An asparagine sits in a loop at the centre of this binding site on the toluene tolerance protein, offering a polar amide among valine and isoleucine side chains. Strands and helices supply much of the surrounding surface, and the binder is a nanobody (VHH). All structures and binding outcomes described here come from computation, and none has been measured.

Target sequence: MGALHRRKEGRSMKWLLSTSLVLWLLSPLAMATESGPEQVVRDITDRMLVLLKEQRALYHSDPETLYRALDELLTPVVAFDAIASSVVSAKYNRDATPEQMQRFEGVFKRSLVEFYGKAISQFDDSQFNITIVVKPVDPGKLDKRRVPVDMDVTTANGTLIPLTYTMFQDDNGNWKMRNVIVNGINIGKLFRTQFDQAMQDNNKNLQYVIDNWGAILSQSNELQSS

Starting nanobody, numbered sequentially along its chain: QVQLQESGGGLVQPGGSLRLSCAASGTVFIPLQMGWYRQAPGKERELVASIKGDDDTNYAESVEGRFTISRDNVKNTLYLQMNSLKPEDTAMYYCRDAVTDSWGQGTQVTVSS

Computed backbone of the complex, before any changes:
């Protein structure tokens, strides 16, 4: 009777402590870490793969539906305003109006959605036989406002493609992508170089380059089409 | 989905120079992992030079110091500057992308007097 009574009381005390501890640990930490930068990268990657597997064929029959799906997927997790500002750079955005910058943000996003929608529609099913590993964030490189998230893609032929997403926390606490490094190439810097070249090629006419960015980008990534 | 087209080959005298170009076309979805290979008559195809990122280059010992690989990421074009050419550099030169495992058709380099 005494041994069973003490054992039962010990289990009850441990249960109460465990329950209280779990509630304490989950409430504030869950809110603070629920959408961390590596989880945002995992979520967008998984959703993109599902979208591409299920809907890429829409490009041939209803490309606008594919573009809308891509836009809806990317807009919450990509800092298009910050990227557009960085692509124009201090060299030109000092002289840009807020209306011109807002215009470019819209054209930039649309052009990327159209380009990737077209590129992806040309994949066959075997090209999705890839392995993706999103790496944990390195605590030794932690910068709360700017966090690199590394991701490795291994293609079906065994080629490793390293990516590093530059994740940035906005004023609302949301993590968004501001840049990516692919195969050691800084994509944001590449777009900035393309923008600067377009400005030089067009007599530094900012409005013209903004209004024609989609065509300029397509020419840069499509050599000698039929 | 990526097509590679080499150019810039030709006939050159020993000690001369050539610049090869490789234009990537089609849908270039991500930056490519590109390199130059060559095949002389009766020999196996061999790596000449490769580049990862902006400055991670690798050269065959037989060409190091004489050849320089580079690329223009805006134009998606790979280059091979070949200086101090020797008769043993005579070969068909090929551009390759490891990401898509794509090959160009090749450009002939002939070094003879």
């Amino acid at each position: 009777m005494g041994a069973l009574h003490r054992r039962k009381e010990g289990r009850s005390m441990k249960w109460l402590l465990s329950t209280s501890l779990v509630l304490w640990l989950l409430s504030p930490l869950a809110m603070a870490t629920e959408s961390g930068p590596e989880q945002v990268v995992r979520d967008i990657t998984d959703r993109m793969l599902v979208l591409l597997k299920e809907q890429r064929a829409l490009y041939h029959s209803d490309p606008e539906t594919l573009y809308r799906a891509l836009d809806e997927l990317l807009t919450p997790v990509v800092a298009f305003d910050a990227i557009a500002s960085s692509v124009v750079s201090a060299k030109y955005n000092r002289d840009a109006t807020p209306e011109q910058m807002q215009r470019f943000e819209g054209v930039f996003k649309r052009s990327l959605v159209e380009f990737y929608g077209k590129a992806i529609s040309q994949f066959d099913d075997s090209q999705f036989n890839i392995t993706i590993v999103v790496k944990p964030v390195d605590p030794g490189k932690l910068d709360k406002r700017r966090v690199p998230v590394d991701m490795d893609v291994t293609t079906a032929n065994g080629t490793l493609i390293p990516l590093t997403y530059t994740m940035f926390q906005d004023d609302n606490g949301n993590w968004k992508m501001r840049n990516v490094i692919v195969n050691g190439i800084n994509i944001g810097k590449l777009f900035r170089t393309q923008f600067d070249q377009a400005m030089q090629d067009n007599n530094k006419n900012l409005q013209y380059v903004i209004d024609n960015w989609g065509a300029i980008l397509s020419q840069s990534n499509e050599l000698q089409s039929s | 989905q990526v097509q590679l087209q080499e150019s810039g080959g030709g006939l050159v005298q020993p000690g001369g120079s050539l610049r090869l170009s490789c234009a990537a076309s089609g849908t270039v979805f991500i930056p490519l992992q590109m390199g130059w290979y060559r095949q002389a008559p009766g020999k196996e195809r061999e790596l000449v030079a490769s580049i990862k990122g902006d400055d991670d280059t690798n050269y065959a010992e037989s060409v190091e110091g004489r050849f320089t690989i580079s690329r223009d990421n805006v134009k998606n074009t790979l280059y091979l500057q070949m200086n101090s050419l020797k008769p043993e550099d005579t070969a068909m030169y090929y551009c390759r992308d490891a990401v898509t495992d794509s090959w160009g058709q090749g450009t002939q380099v002939t070094v003879s007097s």

In the starting design, that asparagine, target Asn183, forms hydrogen bonds with binder Gln33 and with the backbones of Pro31 and Gly53. In CDR1, Phe29 lies against target Tyr116 and Phe123, while Ile30 and Pro31 together cover target Ile161, Val182, Ile185 and Ile187. CDR3 meets target Asn157, Thr159 and Ile161, and framework residues add further contacts. Each mutant is compared with the incumbent, the best design up to that point.

## Mutant 1: Pro31Ile

Replacing binder Pro31 with isoleucine gives a predicted gain. The proline rests on target Val182, Ile185 and Ile187 and hydrogen-bonds to Asn183 through its backbone, whereas the isoleucine only grazes Ile185. Contacts appear elsewhere in CDR1, however: binder Thr27 now packs against target Gln122, Phe29 against Ile187, and Leu32 against Val182. Removing the constraint of the proline ring may let these neighbours settle more favourably. Pro31Ile is carried forward.

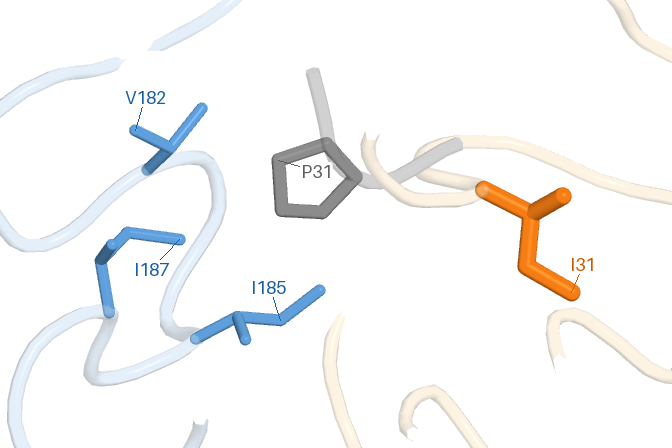
Pro31Ile, with the old side chain in gray, the new one in orange, and target Val182, Ile185 and Ile187 in blue. These views use one predicted model apiece and draw its polar contacts as dashes; only those that persist from model to model count as bonds in the text.

## Mutant 2: Gln33Thr

Gln33Thr, in CDR1, is predicted to weaken binding. The glutamine hydrogen-bonds to the backbone of target Leu160 and to Asn183, against which it also packs. Threonine keeps only the bond to Asn183, probably because it is too short to span both partners. Gln33 stays.

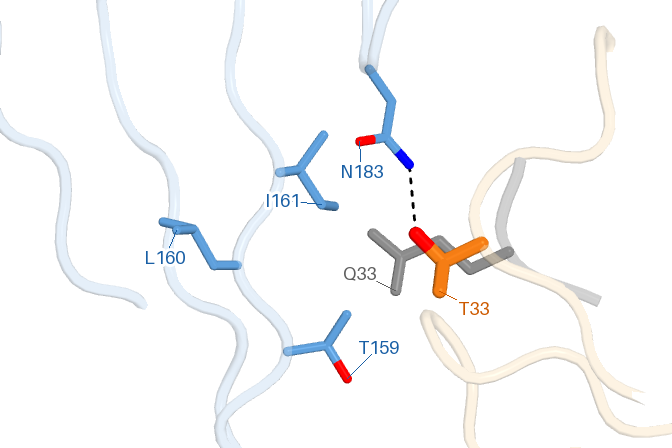
Gln33Thr beside target Thr159, Leu160, Ile161 and Asn183.

## Mutant 3: Leu32His

Histidine in place of binder Leu32 brings a large predicted loss. The leucine lies against target Val182 and Asn183, while the mutant cannot be placed on the target with confidence. A flat, polar imidazole may be a poor replacement for an aliphatic side chain next to valine. The incumbent stands.

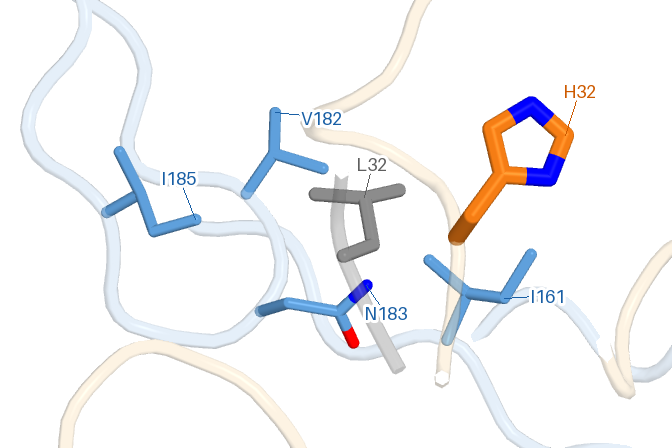
Leu32His with target Ile161, Val182, Asn183 and Ile185.

## Mutant 4: Phe29Asn

The CDR1 substitution Phe29Asn is a predicted loss. In the incumbent, the ring sits among target Phe115, Ile187 and Phe191; asparagine finds no stable partner, and the nanobody shifts. Binder Val28 and Ile30 gain packing against target Phe115 and Ile187, respectively, and the Ile31 backbone bonds to Asn183. Meanwhile, binder Ser25, Thr27 and Leu32 lose their packing against target Ser225, Gln122 and Val182. The new contacts apparently fail to make up for those surrendered, and Phe29 is retained.

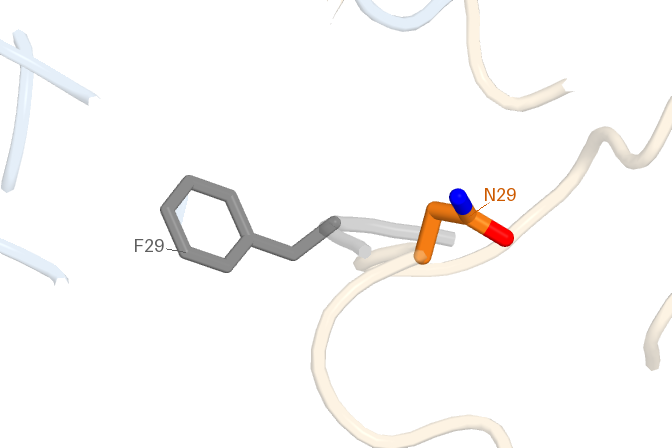
Phe29Asn, with the old binder laid onto the new pose and no target residue near enough to be drawn.

## Mutant 5: Gly53Ala

Gly53Ala, in CDR2, is predicted to weaken binding sharply. The glycine makes only light contact with target Asn183, yet adding a methyl group leaves no reliable binding pose. The position may lack room for a side chain, or may need a backbone conformation that glycine adopts most easily. The substitution is dropped.

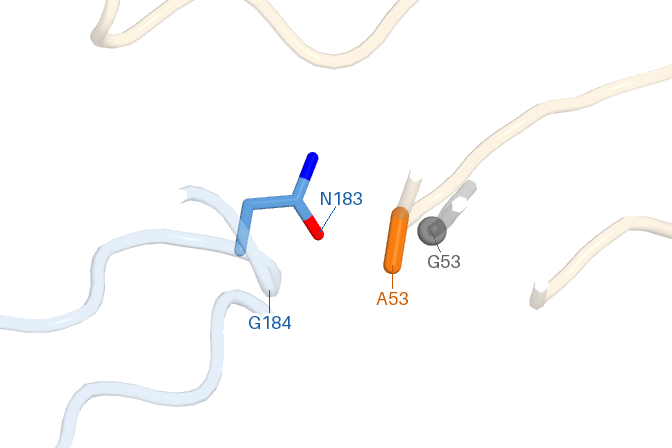
Gly53Ala next to target Asn183 and Gly184.

## Mutant 6: Phe29Lys

Changing binder Phe29 to lysine produces a predicted loss. The side chain leaves the hydrophobic group of target Phe115, Ile187 and Phe191 to lie along Asn221, Glu222 and Gln224, hydrogen-bonding to the backbones of Asn221 and Glu222. The nanobody shifts, with the same gains and losses elsewhere as in Phe29Asn. Together, these mutants suggest that polar side chains cannot replace the ring's nonpolar packing in this incumbent, which is kept.

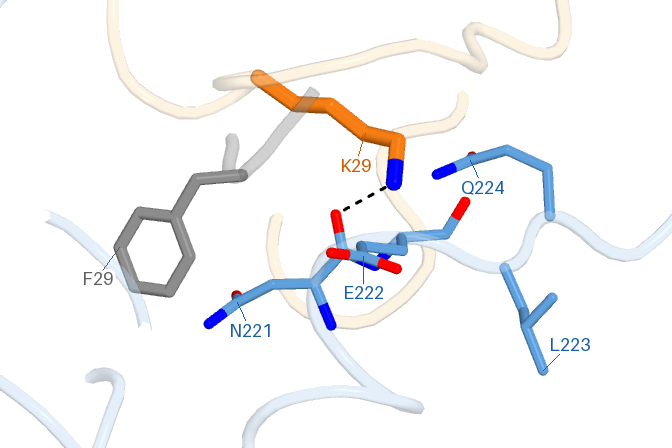
Phe29Lys near target Asn221, Glu222, Leu223 and Gln224, with the old binder laid onto the new pose.

## Mutant 7: Gly53Trp

With Gly53Trp, the predicted loss is large. The glycine's glancing contact with target Asn183 gives way to a complex that cannot be modelled confidently. Since small alanine and bulky tryptophan both fare badly, the likely difficulty is having any side chain at this point in CDR2. Glycine remains.

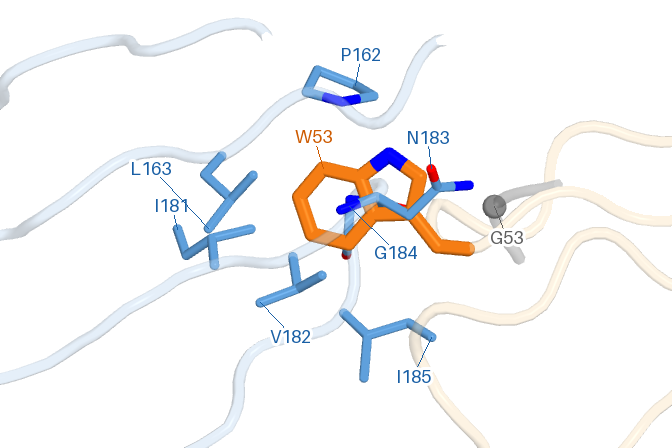
Gly53Trp laid onto the earlier design's pose, with target Pro162, Leu163 and Ile181 through Ile185.

## Mutant 8: Gln33Glu

Glutamate at binder position 33 is predicted to weaken binding greatly. Whereas glutamine links the target's Leu160 backbone to Asn183, the mutant has no dependable pose. Glutamate has nearly the same shape, but it is negatively charged and lacks the amide's hydrogen-bond donor, so reach alone seems insufficient. The incumbent is unchanged.

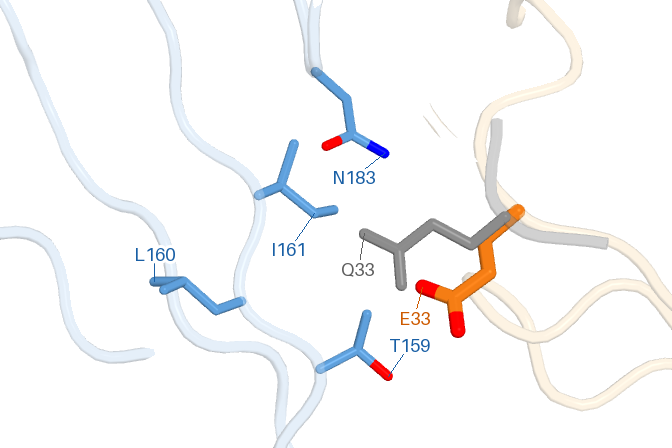
Gln33Glu with target Thr159, Leu160, Ile161 and Asn183.

## Mutant 9: Gln33Leu

Gln33Leu also gives a large predicted loss. Leucine offers comparable bulk, but its side chain cannot form the glutamine's hydrogen bonds to target Leu160 and Asn183, and no convincing complex emerges. This binder position appears to need polar bonding as well as volume, and it keeps its glutamine.

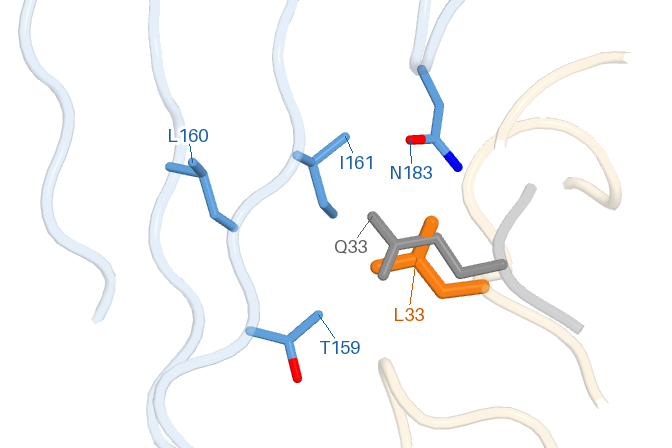
Gln33Leu alongside target Thr159, Leu160, Ile161 and Asn183.

## Mutant 10: Lys52Tyr

Exchanging CDR2 Lys52 for tyrosine is predicted to weaken binding substantially. The lysine has a backbone hydrogen bond to target Asn183, and the mutant's placement is uncertain. Tyrosine has the same backbone atoms, so that contact does not explain the result, although a rigid ring might crowd the nearby loops. Lys52 is kept.

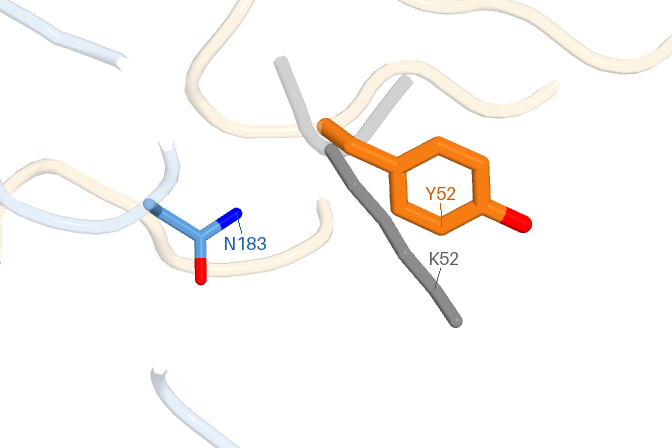
Lys52Tyr laid onto the earlier design's pose, beside target Asn183.

## Mutant 11: Val28Pro

Val28Pro, in CDR1, is predicted to strengthen binding. The valine only brushes target Phe115 and Asn221, whereas proline packs against Tyr116 and Ala119 in a shifted pose. Binder Ile30 gains packing against target Val182 and Ile187, plus a backbone hydrogen bond to Asn183. Binder Phe29 gives up target Phe115, Ile187 and Phe191, so those contacts seem dispensable in this arrangement. Proline may favour a loop shape that brings position 30 onto the hydrophobic patch. The incumbent becomes Pro31Ile + Val28Pro.

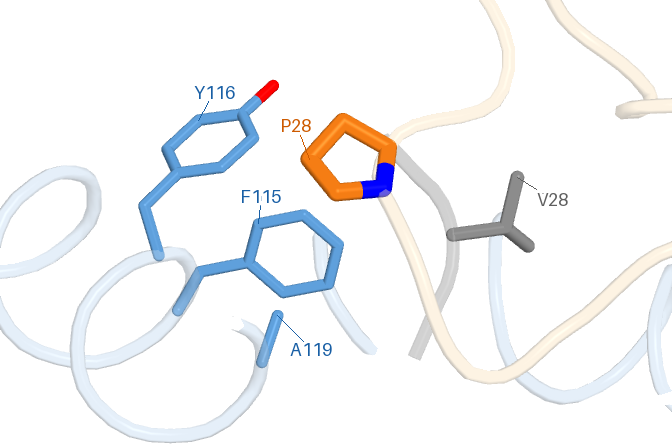
Val28Pro with target Phe115, Tyr116 and Ala119.

## Mutant 12: Val99His

In CDR3, Val99His leads to a large predicted loss. Valine makes a nonpolar contact with Ile161 on a target strand, and with histidine the nanobody has no well-defined position. The larger, more polar ring probably suits that aliphatic surface poorly. Val99 stays.

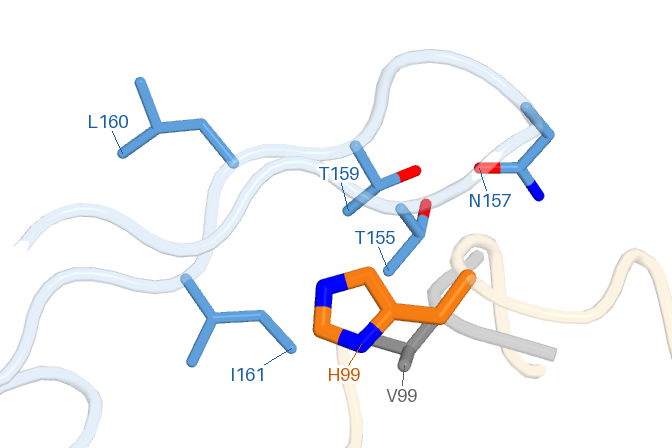
Val99His laid onto the earlier design's pose, with target Thr155, Asn157, Thr159, Leu160 and Ile161.

## Mutant 13: Gln33Val

Valine in place of binder Gln33 is predicted to weaken binding markedly. It packs against target Thr159 but forfeits the glutamine's hydrogen bonds to Leu160 and Asn183. The neighbouring backbone changes partners too: binder Ile30 and Ile31, both bonded to Asn183 in the incumbent, release it, and Leu32 bonds to it instead. The glutamine may therefore help to align the whole segment, and it is retained.

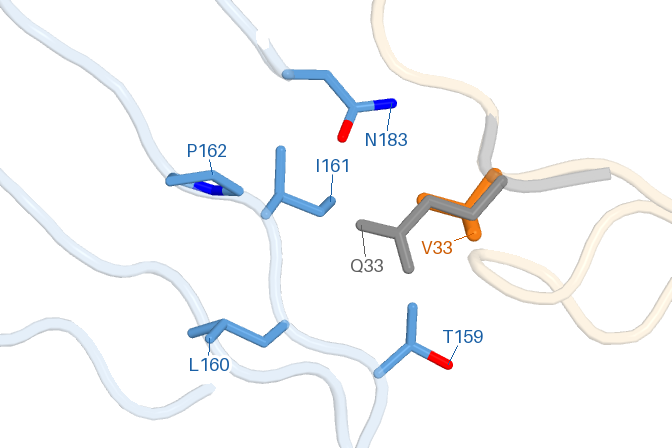
Gln33Val near target Thr159, Leu160, Ile161, Pro162 and Asn183.

## Mutant 14: Asp54Trp

The CDR2 substitution Asp54Trp yields a predicted loss. Aspartate scarcely reaches target Ile185, and tryptophan, despite its size, only skims Gly184 and Ile185. These contacts explain little, though the mutant may leave a large hydrophobic ring exposed where a charged group was well solvated. It is not carried forward.

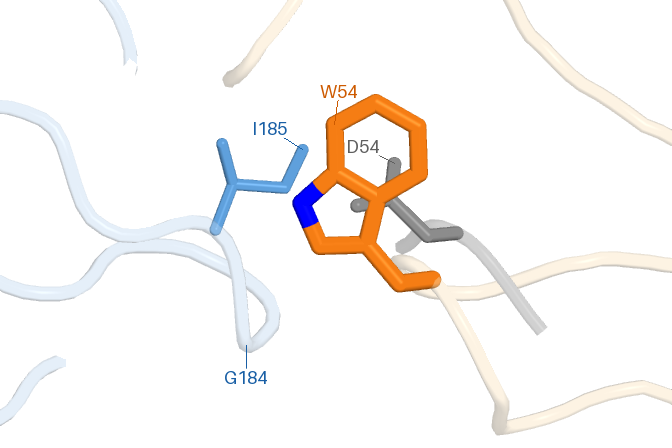
Asp54Trp beside target Gly184 and Ile185.

## Mutant 15: Leu32Ser

Shortening binder Leu32 to serine causes a large predicted loss. The leucine now has only marginal contact with target Asn183, and serine gains a backbone hydrogen bond there. However, binder Ile30 loses its own bond to Asn183 and its packing against target Val182 and Ile185, while Ile31 moves onto Val182. Taken with Leu32His, this suggests that leucine supports the shape of CDR1 even when it contributes little direct contact. The incumbent holds.

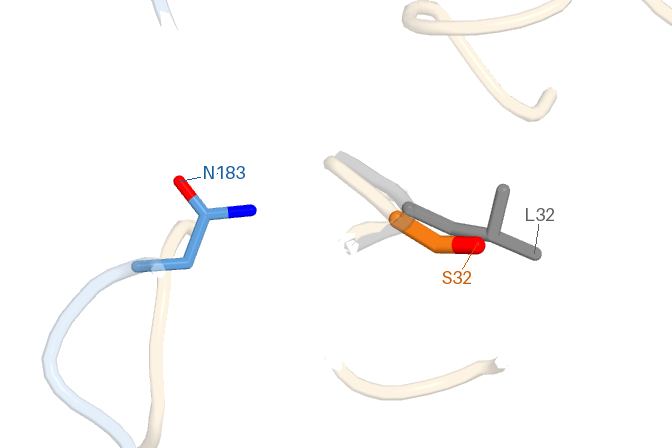
Leu32Ser next to target Asn183.

## Mutant 16: Ile30Phe

Ile30Phe, in CDR1, gives a predicted gain. Like isoleucine, phenylalanine lies against target Val182, Ile185 and Ile187 and hydrogen-bonds to Asn183 through its backbone. The partners are unchanged and do not themselves explain the gain, but the broader ring plausibly covers the hydrophobic patch more fully. The incumbent becomes Pro31Ile + Val28Pro + Ile30Phe.

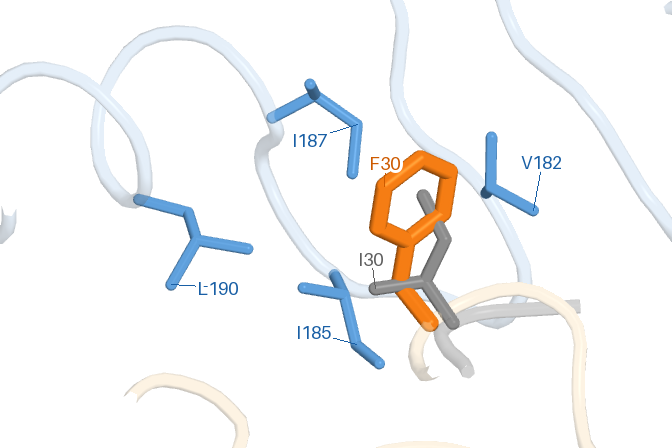
Ile30Phe with target Val182, Ile185, Ile187 and Leu190.

## Mutant 17: Gln33Thr

Made in this later incumbent, Gln33Thr is predicted to weaken binding severely. Threonine again keeps a hydrogen bond to target Asn183 and misses Leu160. This time, binder Phe30 and Ile31 also lose their backbone bonds to Asn183, while Leu32 and Gly53 gain such bonds and Ser25 meets target Glu222. This rearrangement, which resembles that of Gln33Val, may be why the penalty exceeds that in mutant 2. Gln33 is retained.

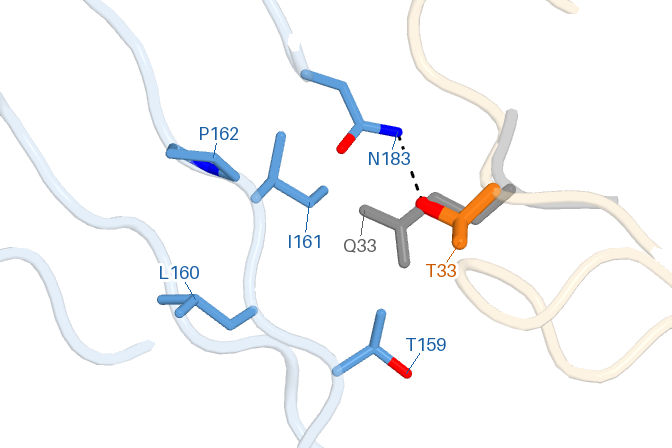
Gln33Thr among target Thr159, Leu160, Ile161, Pro162 and Asn183.

## The final design and the target's preferences

The best design overall is Val28Pro + Ile30Phe + Pro31Ile, which shows a large predicted gain over the start and has a confidently modelled interface.

Final sequence: QVQLQESGGGLVQPGGSLRLSCAASGTPFFILQMGWYRQAPGKERELVASIKGDDDTNYAESVEGRFTISRDNVKNTLYLQMNSLKPEDTAMYYCRDAVTDSWGQGTQVTVSS

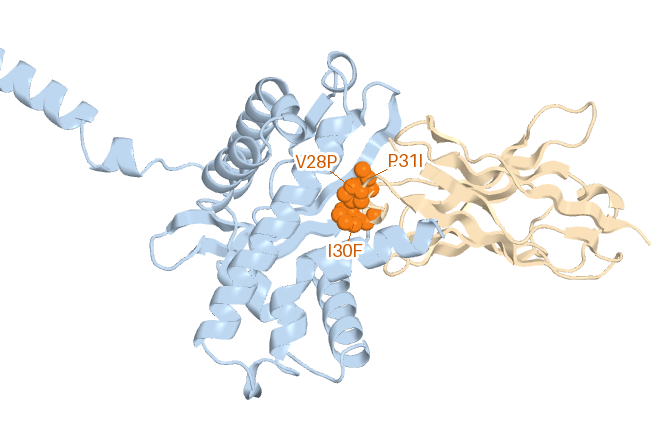
The whole final complex, with the target in pale blue, the binder in pale orange and the side chains that differ from the start as orange spheres.

The predictions favour a binder that surrounds target Asn183 with hydrogen bonds and covers the adjacent hydrophobic patch. Binder positions 30, 31 and 33 carry this core. Position 30 suits a large nonpolar side chain against target Val182, Ile185 and Ile187, with phenylalanine preferred to isoleucine. Positions 30 and 31 both bond to Asn183 through their backbones. Position 33 calls for the long, neutral amide of glutamine, which reaches both Asn183 and the target's Leu160 backbone. Binder Pro28, Ile31 and Leu32 are favoured, probably in large part for the loop shape they support.

Around the core, the modelled interface uses a compact hydrophobic residue, binder Val99, against target Ile161, and CDR3 backbone hydrogen bonds to target Asn157 and Thr159. Binder Lys52 lies against Asn183. In the framework, Asn73 meets target Ile185 and Leu190, Val74 meets Gln194 and Ser220, and Asn76 meets Asn221 and Gln224, although no mutant tests these framework positions.

The predictions disfavour shorter, acidic or nonpolar replacements for binder Gln33, polar replacements for Leu32, histidine at 99, a side chain at Gly53, and the bulky aromatics tried at 52 and 54. Polar residues at 29 also fare worse, though they are tested only before Val28Pro changes the pose.